The target, a PemK-like protein from Hydrogenophilia, offers a site where helices, strands and loops bring greasy and aromatic side chains close to charges of both signs. An antibody Fv has to cover the nonpolar surface without stripping water from a charged group and leaving it unpaired.

Target sequence: MKEGDVVLAPFRFMDRVEKKLRPCIVIEADAVSVKVVFITSRKVDRAFETEVVLSDAEARLIGLDRASRVDFAKRDRIPRCEVKKVIGNISALPKSRLAGMFRAAKAAGLYDD

Starting Fv: VH: EVQLVESGGGLIQPGGSLRLSCAASGLSISNRFMSWVRQAPGKGLEWVSVIVMFLLTVYADSVKGRFTISRDNSKNTLYLQMNSLRAEDTAVYYCARLGYTFDSWGQGTLVTVSS VL: DIQMTQSPSSLSASVGDRVTITCQASQDISRELNWYQQKPGKAPKLLIYDRDNLQTGVPSRFSGSGSGTDFTFTISSLQPEDIATYYCQQNYSVPATFGQGTRLEIK

A model of the two together, with the target as the first chain:
């Protein structure tokens, strides 16, 4: 499991019944945990500068089943053992889309510490 | 305290190869922009290569196809593999952390390409 | 790649003078321009980031302005320790490119 992997992991946001698996992109991995950014299929017709919208076709290239929004402002660190599976890798996207993800991540402060 | 320490420079003949290393301490390099920047003697700063999230790599046109940037997150170390070296590659090579800025720089390692 | 053109290539000024260095980008980079100081034998030191933000520990006589393609770096009252080469650098896109530098000397 490495940077750029698209994974399914438990969603723990706001709801005590957090058994629902959600897609995430791994942005950092160490021996015990991974840092991830969350993906949603909701409200894909709008995006902040901290987000990237993937079309149906682009989403399928990386293991998602429909148009999706990558939210670089929504990050978490999760135990490695809670990652259920790897479903894809963002390197399957064209380089132009990866550059767009760089700009969104930069806008989200990912590189500021 | 953040420290970046370059090594692997030296004298090499044209056509030769060198691998530069940059050992980082006091920060993780895994989700950061890490860059190589070089400076020929008496000349300005020239960006060489960057590795960003998702292992996306970008190279200056003058080094494309000859140089390869990589990192080993488990060793917190950045690398620059330099092949087919030319006289114009002679420079001090700096490792630099790119956040918004090149705020953390190593001391540099000298690469001299000469017959 | 975004080319950065810096002017002048060298400059002499007296202590107390106002010094101005300009940097032009080959395309709109919004405010994403940094200024570095480099003294002989040392790695560059960041002075100003994102056009006009002073890095911690940098004296207030240093400032930056501009937007889009045209940027200005100013030393309001030149001091002897300001002898160095100064570089602009765009941080708008990858690769992050540098100007060719301005060598500053004291008369």
């Amino acid at each position: 499991m490495k940077e750029g992997d698209v994974v399914l992991a438990p969603f723990r946001f706001m709801d005590r019944v957090e058994k629902k698996l959600r897609p995430c992109i791994v942005i950092e991995a160490d021996a015990v945990s991974v840092k991830v950014v969350f993906i949603t299929s909701r409200k894909v017709d709008r995006a902040f500068e901290t987000e990237v919208v993937l079309s149906d076709a682009e989403a399928r290239l990386i293991g998602l089943d429909r148009a999706s929004r990558v939210d670089f402002a929504k990050r978490d660190r999760i135990p490695r053992c809670e990652v259920k599976k790897v479903i894809g890798n963002i390197s399957a996207l064209p380089k132009s889309r990866l550059a767009g993800m760089f700009r969104a991540a930069k806008a989200a402060g990912l590189y500021d510490d | 305290e953040v420290q970046l320490v370059e090594s692997g420079g030296g004298l090499i003949q044209p056509g030769g190869s060198l691998r530069l290393s940059c050992a980082a301490s006091g920060l993780s390099i895994s989700n950061r922009f890490m860059s190589w920047v070089r400076q020929a003697p008496g000349k300005g700063l020239e960006w060489v290569s960057v590795i960003v999230m998702f292992l996306l790599t970008v190279y200056a046109d003058s080094v494309k196809g000859r140089f390869t940037i990589s990192r080993d997150n488990s060793k917190n170390t950045l690398y620059l593999q330099m092949n087919s070296l030319r006289a114009e590659d002679t420079a001090v090579y700096y490792c630099a952390r790119l956040g918004y800025t090149f705020d953390s720089w190593g001391q540099g390692t000298l690469v001299t390409v000469s017959s | 790649d975004i080319q950065m053109t810096q002017s002048p290539s060298s400059l002499s000024a007296s202590v107390g003078d106002r010094v101005t260095i300009t940097c032009q980008a080959s395309q709109d980079i919004s405010r994403e321009l940094n200024w570095y100081q480099q003294k002989p034998g040392k790695a560059p030191k960041l002075l100003i980031y994102d056009r006009d933000n002073l890095q911690t520990g940098v004296p207030s006589r240093f400032s930056g302005s501009g937007s889009g393609t045209d940027f200005t770096f100013t030393i309001s009252s030149l001091q002897p320790e300001d002898i160095a080469t100064y570089y602009c650098q765009q941080n708008y896109s990858v690769p992050a490119t540098f100007g060719q530098g301005t060598r500053l000397e004291i008369k």

All structures and outcomes here are computed by structure prediction, and none is a laboratory measurement. Numbering is sequential along each chain. Binder residues and mutations are marked VH or VL, and unmarked residues belong to the target.

In the starting design, our first lead, VH CDR-H2 lies against I25, I27, I90 and L110. VH F33 and VL V94 meet F102, while salt bridges join VH R71 to E3, VH R32 and VH R97 to D113, and VL E32 to K106.

## Candidate 1

VH F33V/F54N ranks about level with the starting design, which stays the lead. VH V33 keeps Y111 but lets go of F102. VH N54 only grazes E3, whereas the phenylalanine lay against G4, I25, I27 and I90. The pose shifts, and new contacts, including VH L55 with I90 and a salt bridge from VL E32 to R103, may offset the losses.

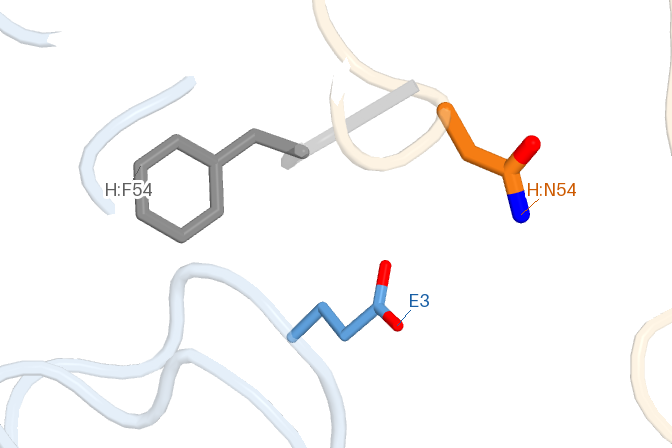
VH F54N near target E3, with the old binder laid onto the new pose; old side chains are gray, new ones orange and target residues blue. In every panel, a dashed line is a polar contact in that particular model; the text counts only contacts that most of the models share.

## Candidate 2

VH M53P/G99Y with VL N91D ranks worse and is dropped. No reliable pose emerges, so only the old contacts can guide us. VH M53 touched I27, L110 and Y111, VL N91 hydrogen-bonded to K106 through its backbone, and VH G99 had no stable partner. Proline might distort CDR-H2, but any of these mutations could be responsible.

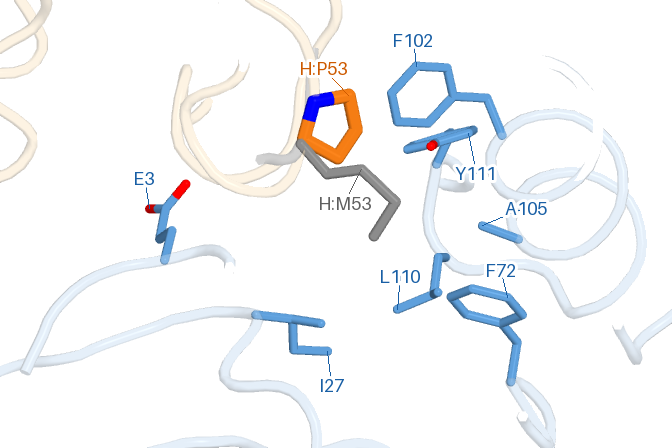
VH M53P among target residues including I27, L110 and Y111.

## Candidate 3

With VH S30I/F54R and VL Y92L, predicted affinity falls, and the lead is unchanged. The binder cannot be placed with confidence. Previously VH S30 rested against E28, VH F54 against nonpolar residues, and VL Y92 hydrogen-bonded to R103. Arginine would be costly to bury where the phenylalanine sat, though its effect is not isolated.

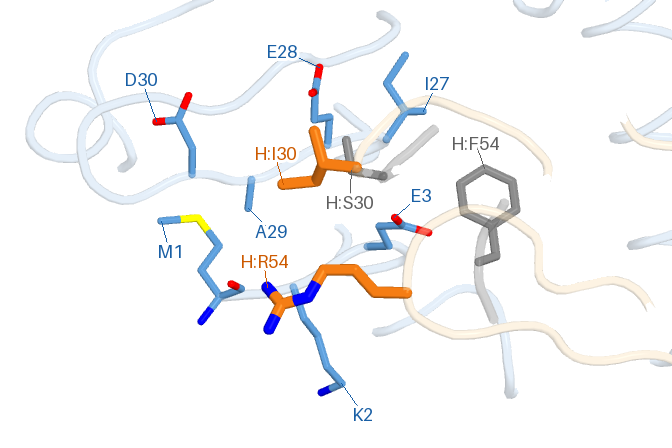
VH F54R and VH S30I near target E3, I27 and E28, with the variant laid onto the earlier pose.

## Candidate 4

VH G99A with VL E32R/V94T is disfavored by the calculation and set aside. Its pose is uncertain too. VL E32 paired with K106, so arginine there would plausibly replace attraction with repulsion. Threonine also brings a hydroxyl to where VL V94 met F102.

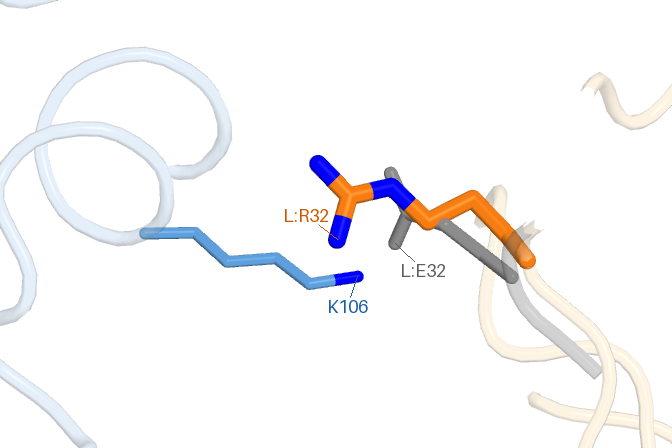
VL E32R beside target K106, with the variant laid onto the earlier pose.

## Candidate 5

VH S28R/F33Y ranks far better and becomes the current lead. Where serine made a hydrogen bond to E28, VH R28 forms a salt bridge, adding charge attraction. VH Y33 preserves the aromatic contacts with F102 and Y111. Elsewhere, VH L56 reaches K95 and A99, and the backbone of VH Y100 bonds to D112. The new ion pair is an appealing explanation, but the gain belongs to both mutations together.

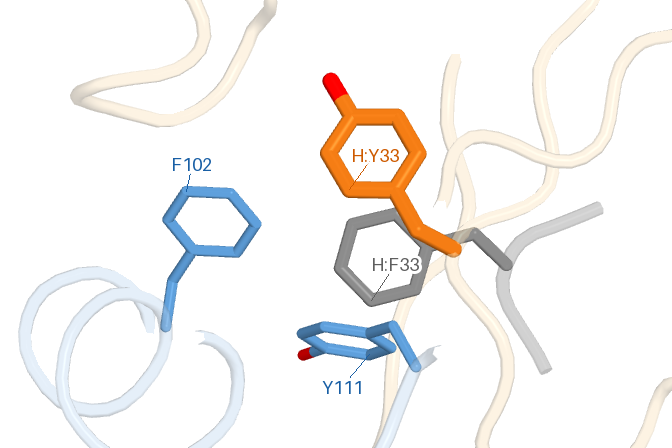
VH F33Y with target F102 and Y111.

## Candidate 6

VH R28K/L55P is predicted to diminish binding, so the current lead stands. VH K28 keeps the positive charge but loses the E28 salt bridge, perhaps because lysine lacks arginine's reach and broad hydrogen-bonding head. VH P55 meets S91, where leucine only brushed E3. Meanwhile VH N31 leaves I27 and VH Y33 leaves Y111.

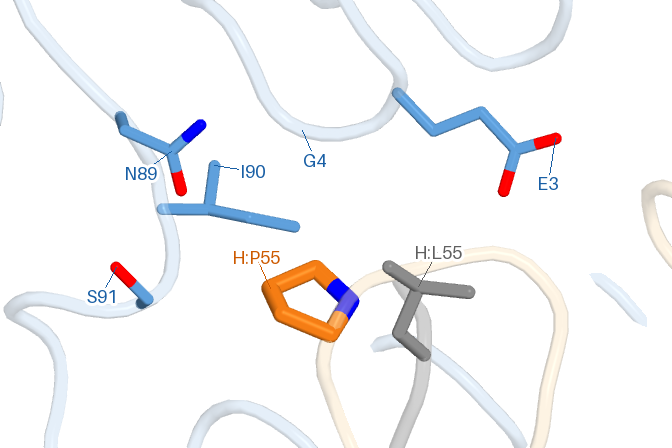
VH L55P near target E3, I90 and S91.

## Candidate 7

The calculation favors VH V52I/L55N with VL S93Q, making it the current lead. The contacts do not explain why. VH I52, VH N55 and VL Q93 only skim Y111, E3 and F102 respectively, much as their predecessors did, and VH S30 even loses a hydrogen bond to E28.

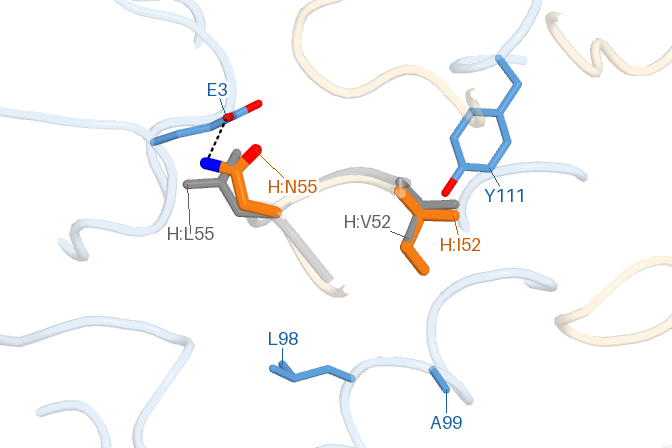
VH V52I and VH L55N near target E3, L98, A99 and Y111.

## Candidate 8

Predicted affinity falls sharply with VH S30Y/I52V, which is discarded. In the current lead, VH S30 hydrogen-bonds to E3 and the backbone of I27. Tyrosine trades those bonds for one to the A29 backbone and spreads over E3, I27 and E28. VH V52, a reversion, makes little contact. VH CDR-H3 also loses hydrogen bonds to Y111 and D112, suggesting that the disturbance travels across the interface.

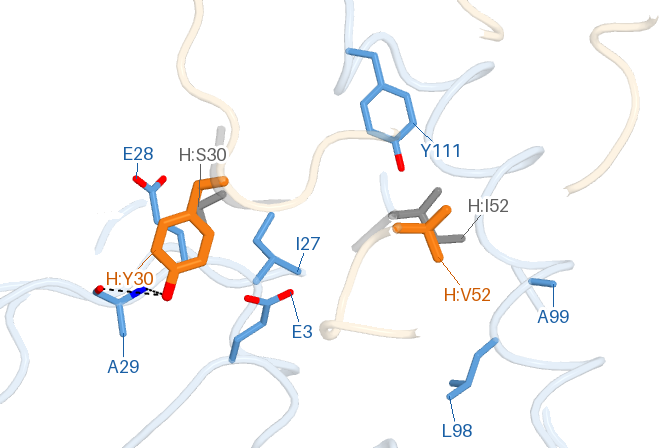
VH S30Y and VH I52V with target residues including E3, I27, E28 and A29.

## Candidate 9

For VH S30A/Y33F, the predicted effect is strongly negative, and the current lead holds. Each mutation removes a hydroxyl. VH A30 still touches E28 but cannot make serine's bonds to E3 and I27, while VH F33 retains F102 and Y111. The more visible loss is at VH position 30, although a salt bridge from VL E32 to R103 also disappears.

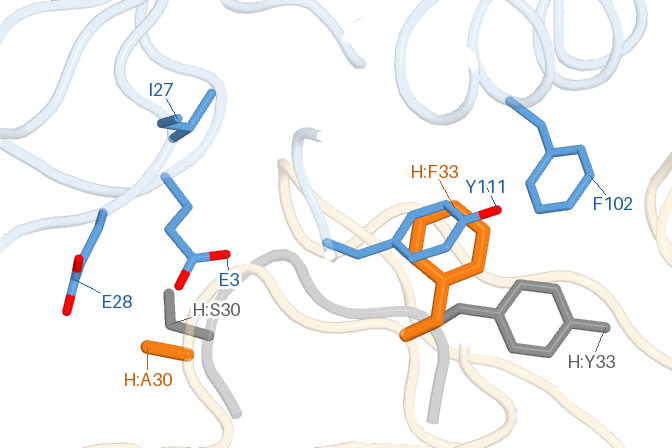
VH S30A and VH Y33F with target E3, I27, E28, F102 and Y111.

## Candidate 10

VH M53V with VL V94P ranks better and is carried forward. VH V53 keeps methionine's contacts with F72 and L110 and adds I27, while VL P94 stays against F102. Nearby, VH I52 gains F102 and VH F54 gains V26, though VH L56 loses K95 and A99. Both new residues are less flexible than the old, which may help the loops settle against the nonpolar surface.

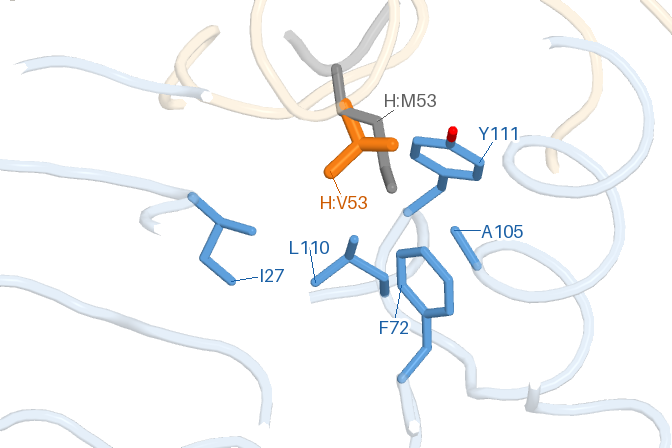
VH M53V among target I27, F72, A105, L110 and Y111.

## Candidate 11

VH S30N/F54Y ranks far worse and goes no further. No dependable pose is found. In the current lead, VH S30 hydrogen-bonds to E28, and VH F54 nestles among G4, I25, V26, I27, V37, F72 and I90. Such a pocket probably has little room or bonding opportunity for a hydroxyl, but asparagine may contribute to the drop.

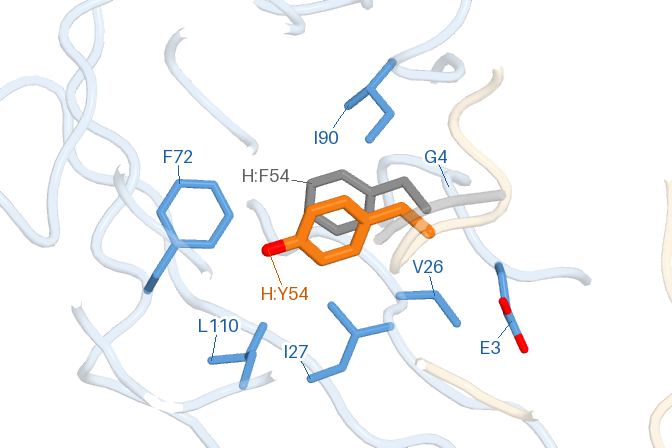
VH F54Y among target residues including G4, V26, I27, F72 and I90.

## Candidate 12

VH V58N with VL Y92W leaves predicted affinity essentially unchanged, and neither mutation is kept. VH N58 reaches K95, where valine only grazed L98. VL W92 lies against R103 as tyrosine did, and adds a hydrogen bond through its backbone. However, VH S30 loses packing with E28 and VH V53 with I27, so gains and losses may cancel.

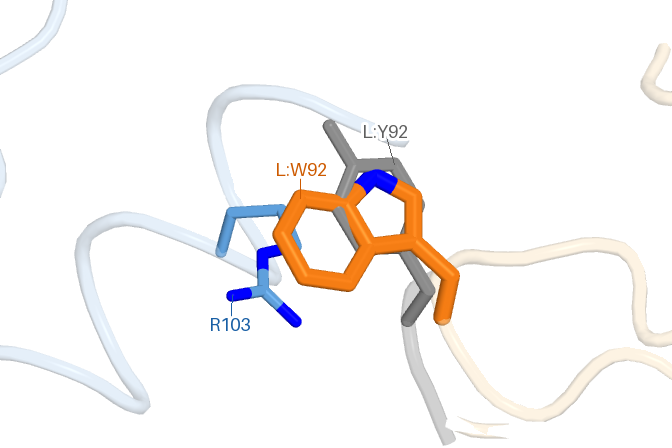
VL Y92W beside target R103.

## Candidate 13

VH F54N/N55Q is strongly disfavored by the calculation and is not adopted. Its placement is unresolved. Asparagine is too small and polar to replace VH F54 in the pocket, and glutamine lengthens the VH N55 side chain that lay against E3. Candidate 1 tolerated VH F54N, but with different neighbors and a shifted pose. This lead may depend more on the filled pocket.

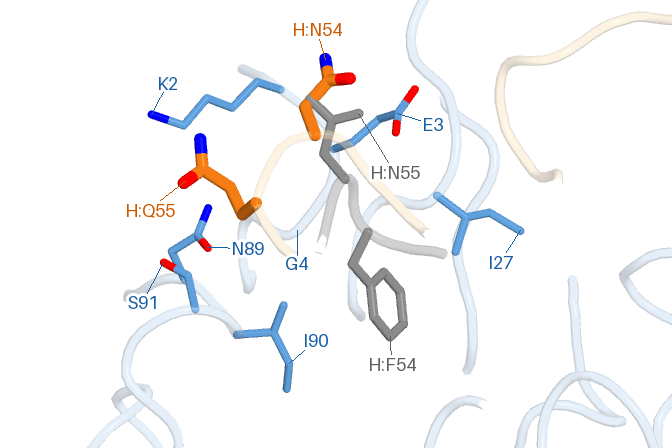
VH F54N and VH N55Q near target E3, G4, I27 and I90, with the variant laid onto the earlier pose.

## Candidate 14

The predicted effect of VH N31S/Y33F/Y100K is roughly neutral, so the current lead remains. VH S31 has a looser hold on I27 than asparagine had. VH F33 keeps F102 but loses Y111, and VH K100 also leaves Y111, only brushing K106. These contacts appear dispensable in this combination, which cautions against blaming VH Y33F alone for candidate 9.

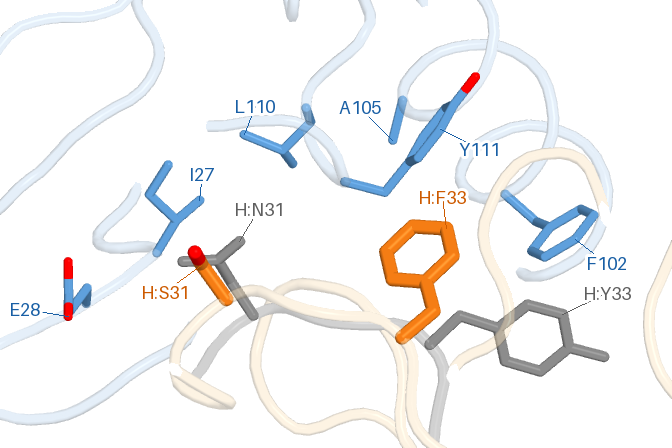
VH N31S and VH Y33F near target I27, F102, L110 and Y111.

## Candidate 15

VH V53P with VL E32S is predicted to diminish binding greatly and is left behind. Proline exchanges valine's contacts with I27, F72 and L110 for Y111. VL S32 offers K106 a hydrogen bond in place of a salt bridge. Either loss could matter, and the bonds that VH CDR-H3 gains to Y111 and D112 evidently do not compensate.

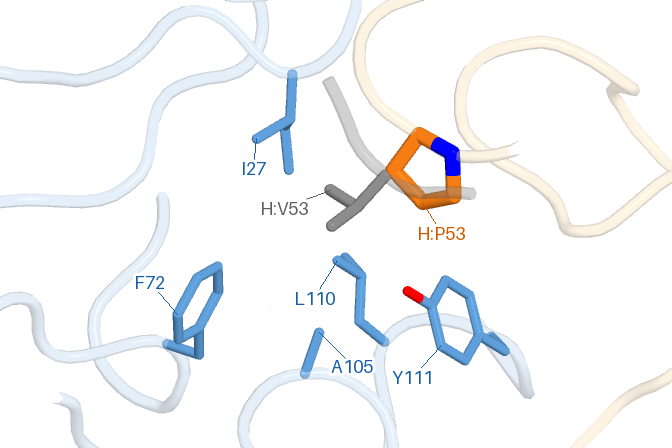
VH V53P among target I27, F72, A105, L110 and Y111.

## Candidate 16

Predicted affinity rises with VH Y100K and VL A96L, giving a new current lead. VH K100 gives up tyrosine's contact with Y111 and finds no stable partner. VL L96 reaches F102, which alanine did not. VH V53 also gains A105, and VH R97 pairs with D113. Since VH Y100K was part of a neutral candidate earlier, leucine is the likelier contributor, though it is never tested alone.

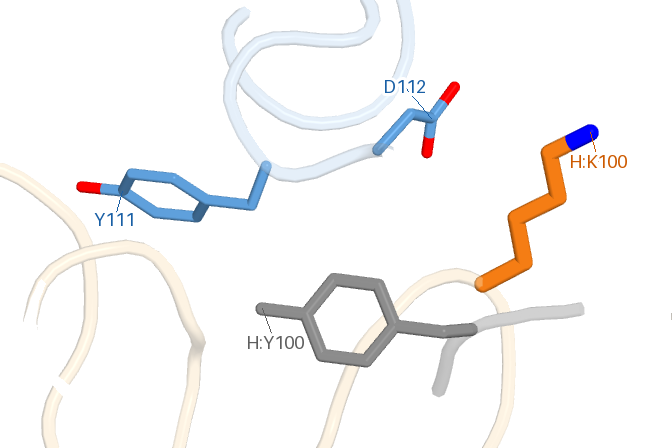
VH Y100K near target Y111 and D112.

## Candidate 17

VH K100R with VL N91V ranks about the same, and the current lead is retained. Unlike lysine, VH R100 rests against D112 and bonds to it through its backbone. VL V91 loses asparagine's backbone hydrogen bond to K106, making only glancing contact with K106 and F102. One polar contact may simply substitute for another.

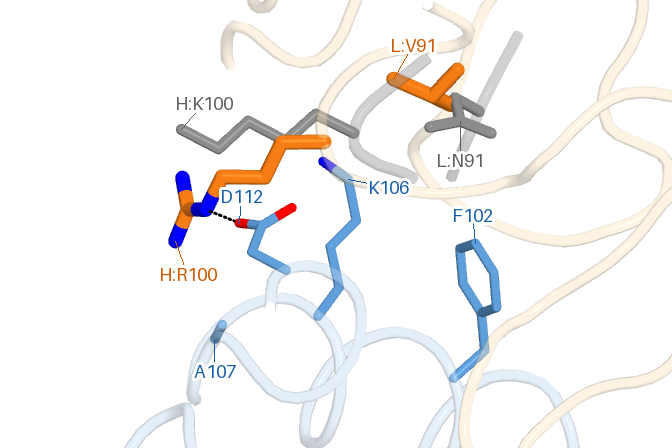
VL N91V and VH K100R with target F102, K106, A107 and D112.

## Candidate 18

The calculation disfavors VH Y33F/V53P, so it is not kept. VH F33 adds contacts with A105 and K106 but lacks the hydroxyl that now bonds to the F102 backbone. VH P53 touches L110, whereas valine engaged F72, M101, A105 and Y111. The salt bridge from VH R97 to D113 goes too. Every candidate with this proline ranks worse, suggesting a poor fit, though other mutations always accompany it.

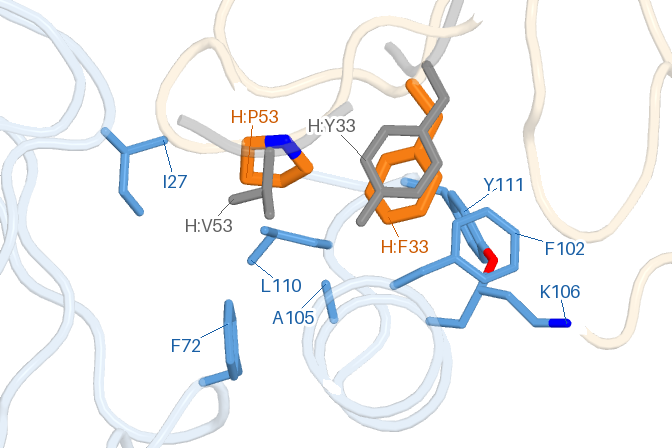
VH Y33F and VH V53P among target residues including F72, F102, A105 and Y111.

## What the site asks for

The best design overall is candidate 16, which ranks far better than the start and has a confidently predicted interface. It carries VH S28R/F33Y/V52I/M53V/L55N/Y100K and VL S93Q/V94P/A96L.

Final Fv: VH: EVQLVESGGGLIQPGGSLRLSCAASGLRISNRYMSWVRQAPGKGLEWVSVIIVFNLTVYADSVKGRFTISRDNSKNTLYLQMNSLRAEDTAVYYCARLGKTFDSWGQGTLVTVSS VL: DIQMTQSPSSLSASVGDRVTITCQASQDISRELNWYQQKPGKAPKLLIYDRDNLQTGVPSRFSGSGSGTDFTFTISSLQPEDIATYYCQQNYQPPLTFGQGTRLEIK

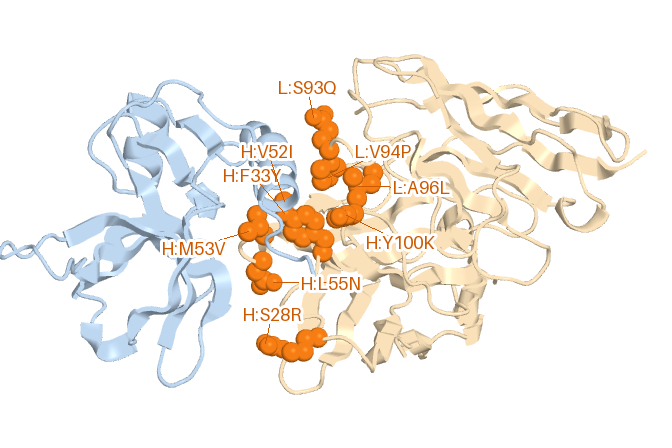
The final complex, with the target pale blue, the binder pale orange and side chains that differ from the start shown as orange spheres.

The predictions favor a nonpolar core. Phenylalanine at VH 54 fills the pocket around I25, I27, V37, F72 and I90, flanked by compact VH V53 against M101 and A105 and by VH L56 against L98. F102 is covered by VH Y33, VH I52, VH L98, VL P94 and VL L96, with the tyrosine also bonding to its backbone.

Around that core, they favor complementary charges: arginine at VH 28 for E28, at VH 71 for E3 and at VH 32 and 97 for D113, and glutamate at VL 32 for K106. They also favor keeping the small hydroxyl of VH S30, since every candidate replacing it ranks worse. VH 100 and VL 92 appear more tolerant.

The calculations argue against polar or charged groups at VH 54, proline at VH 53, lysine at VH 28 and removing the acid at VL 32. Each of these preferences is an inference, because the mutations are always assessed in combination.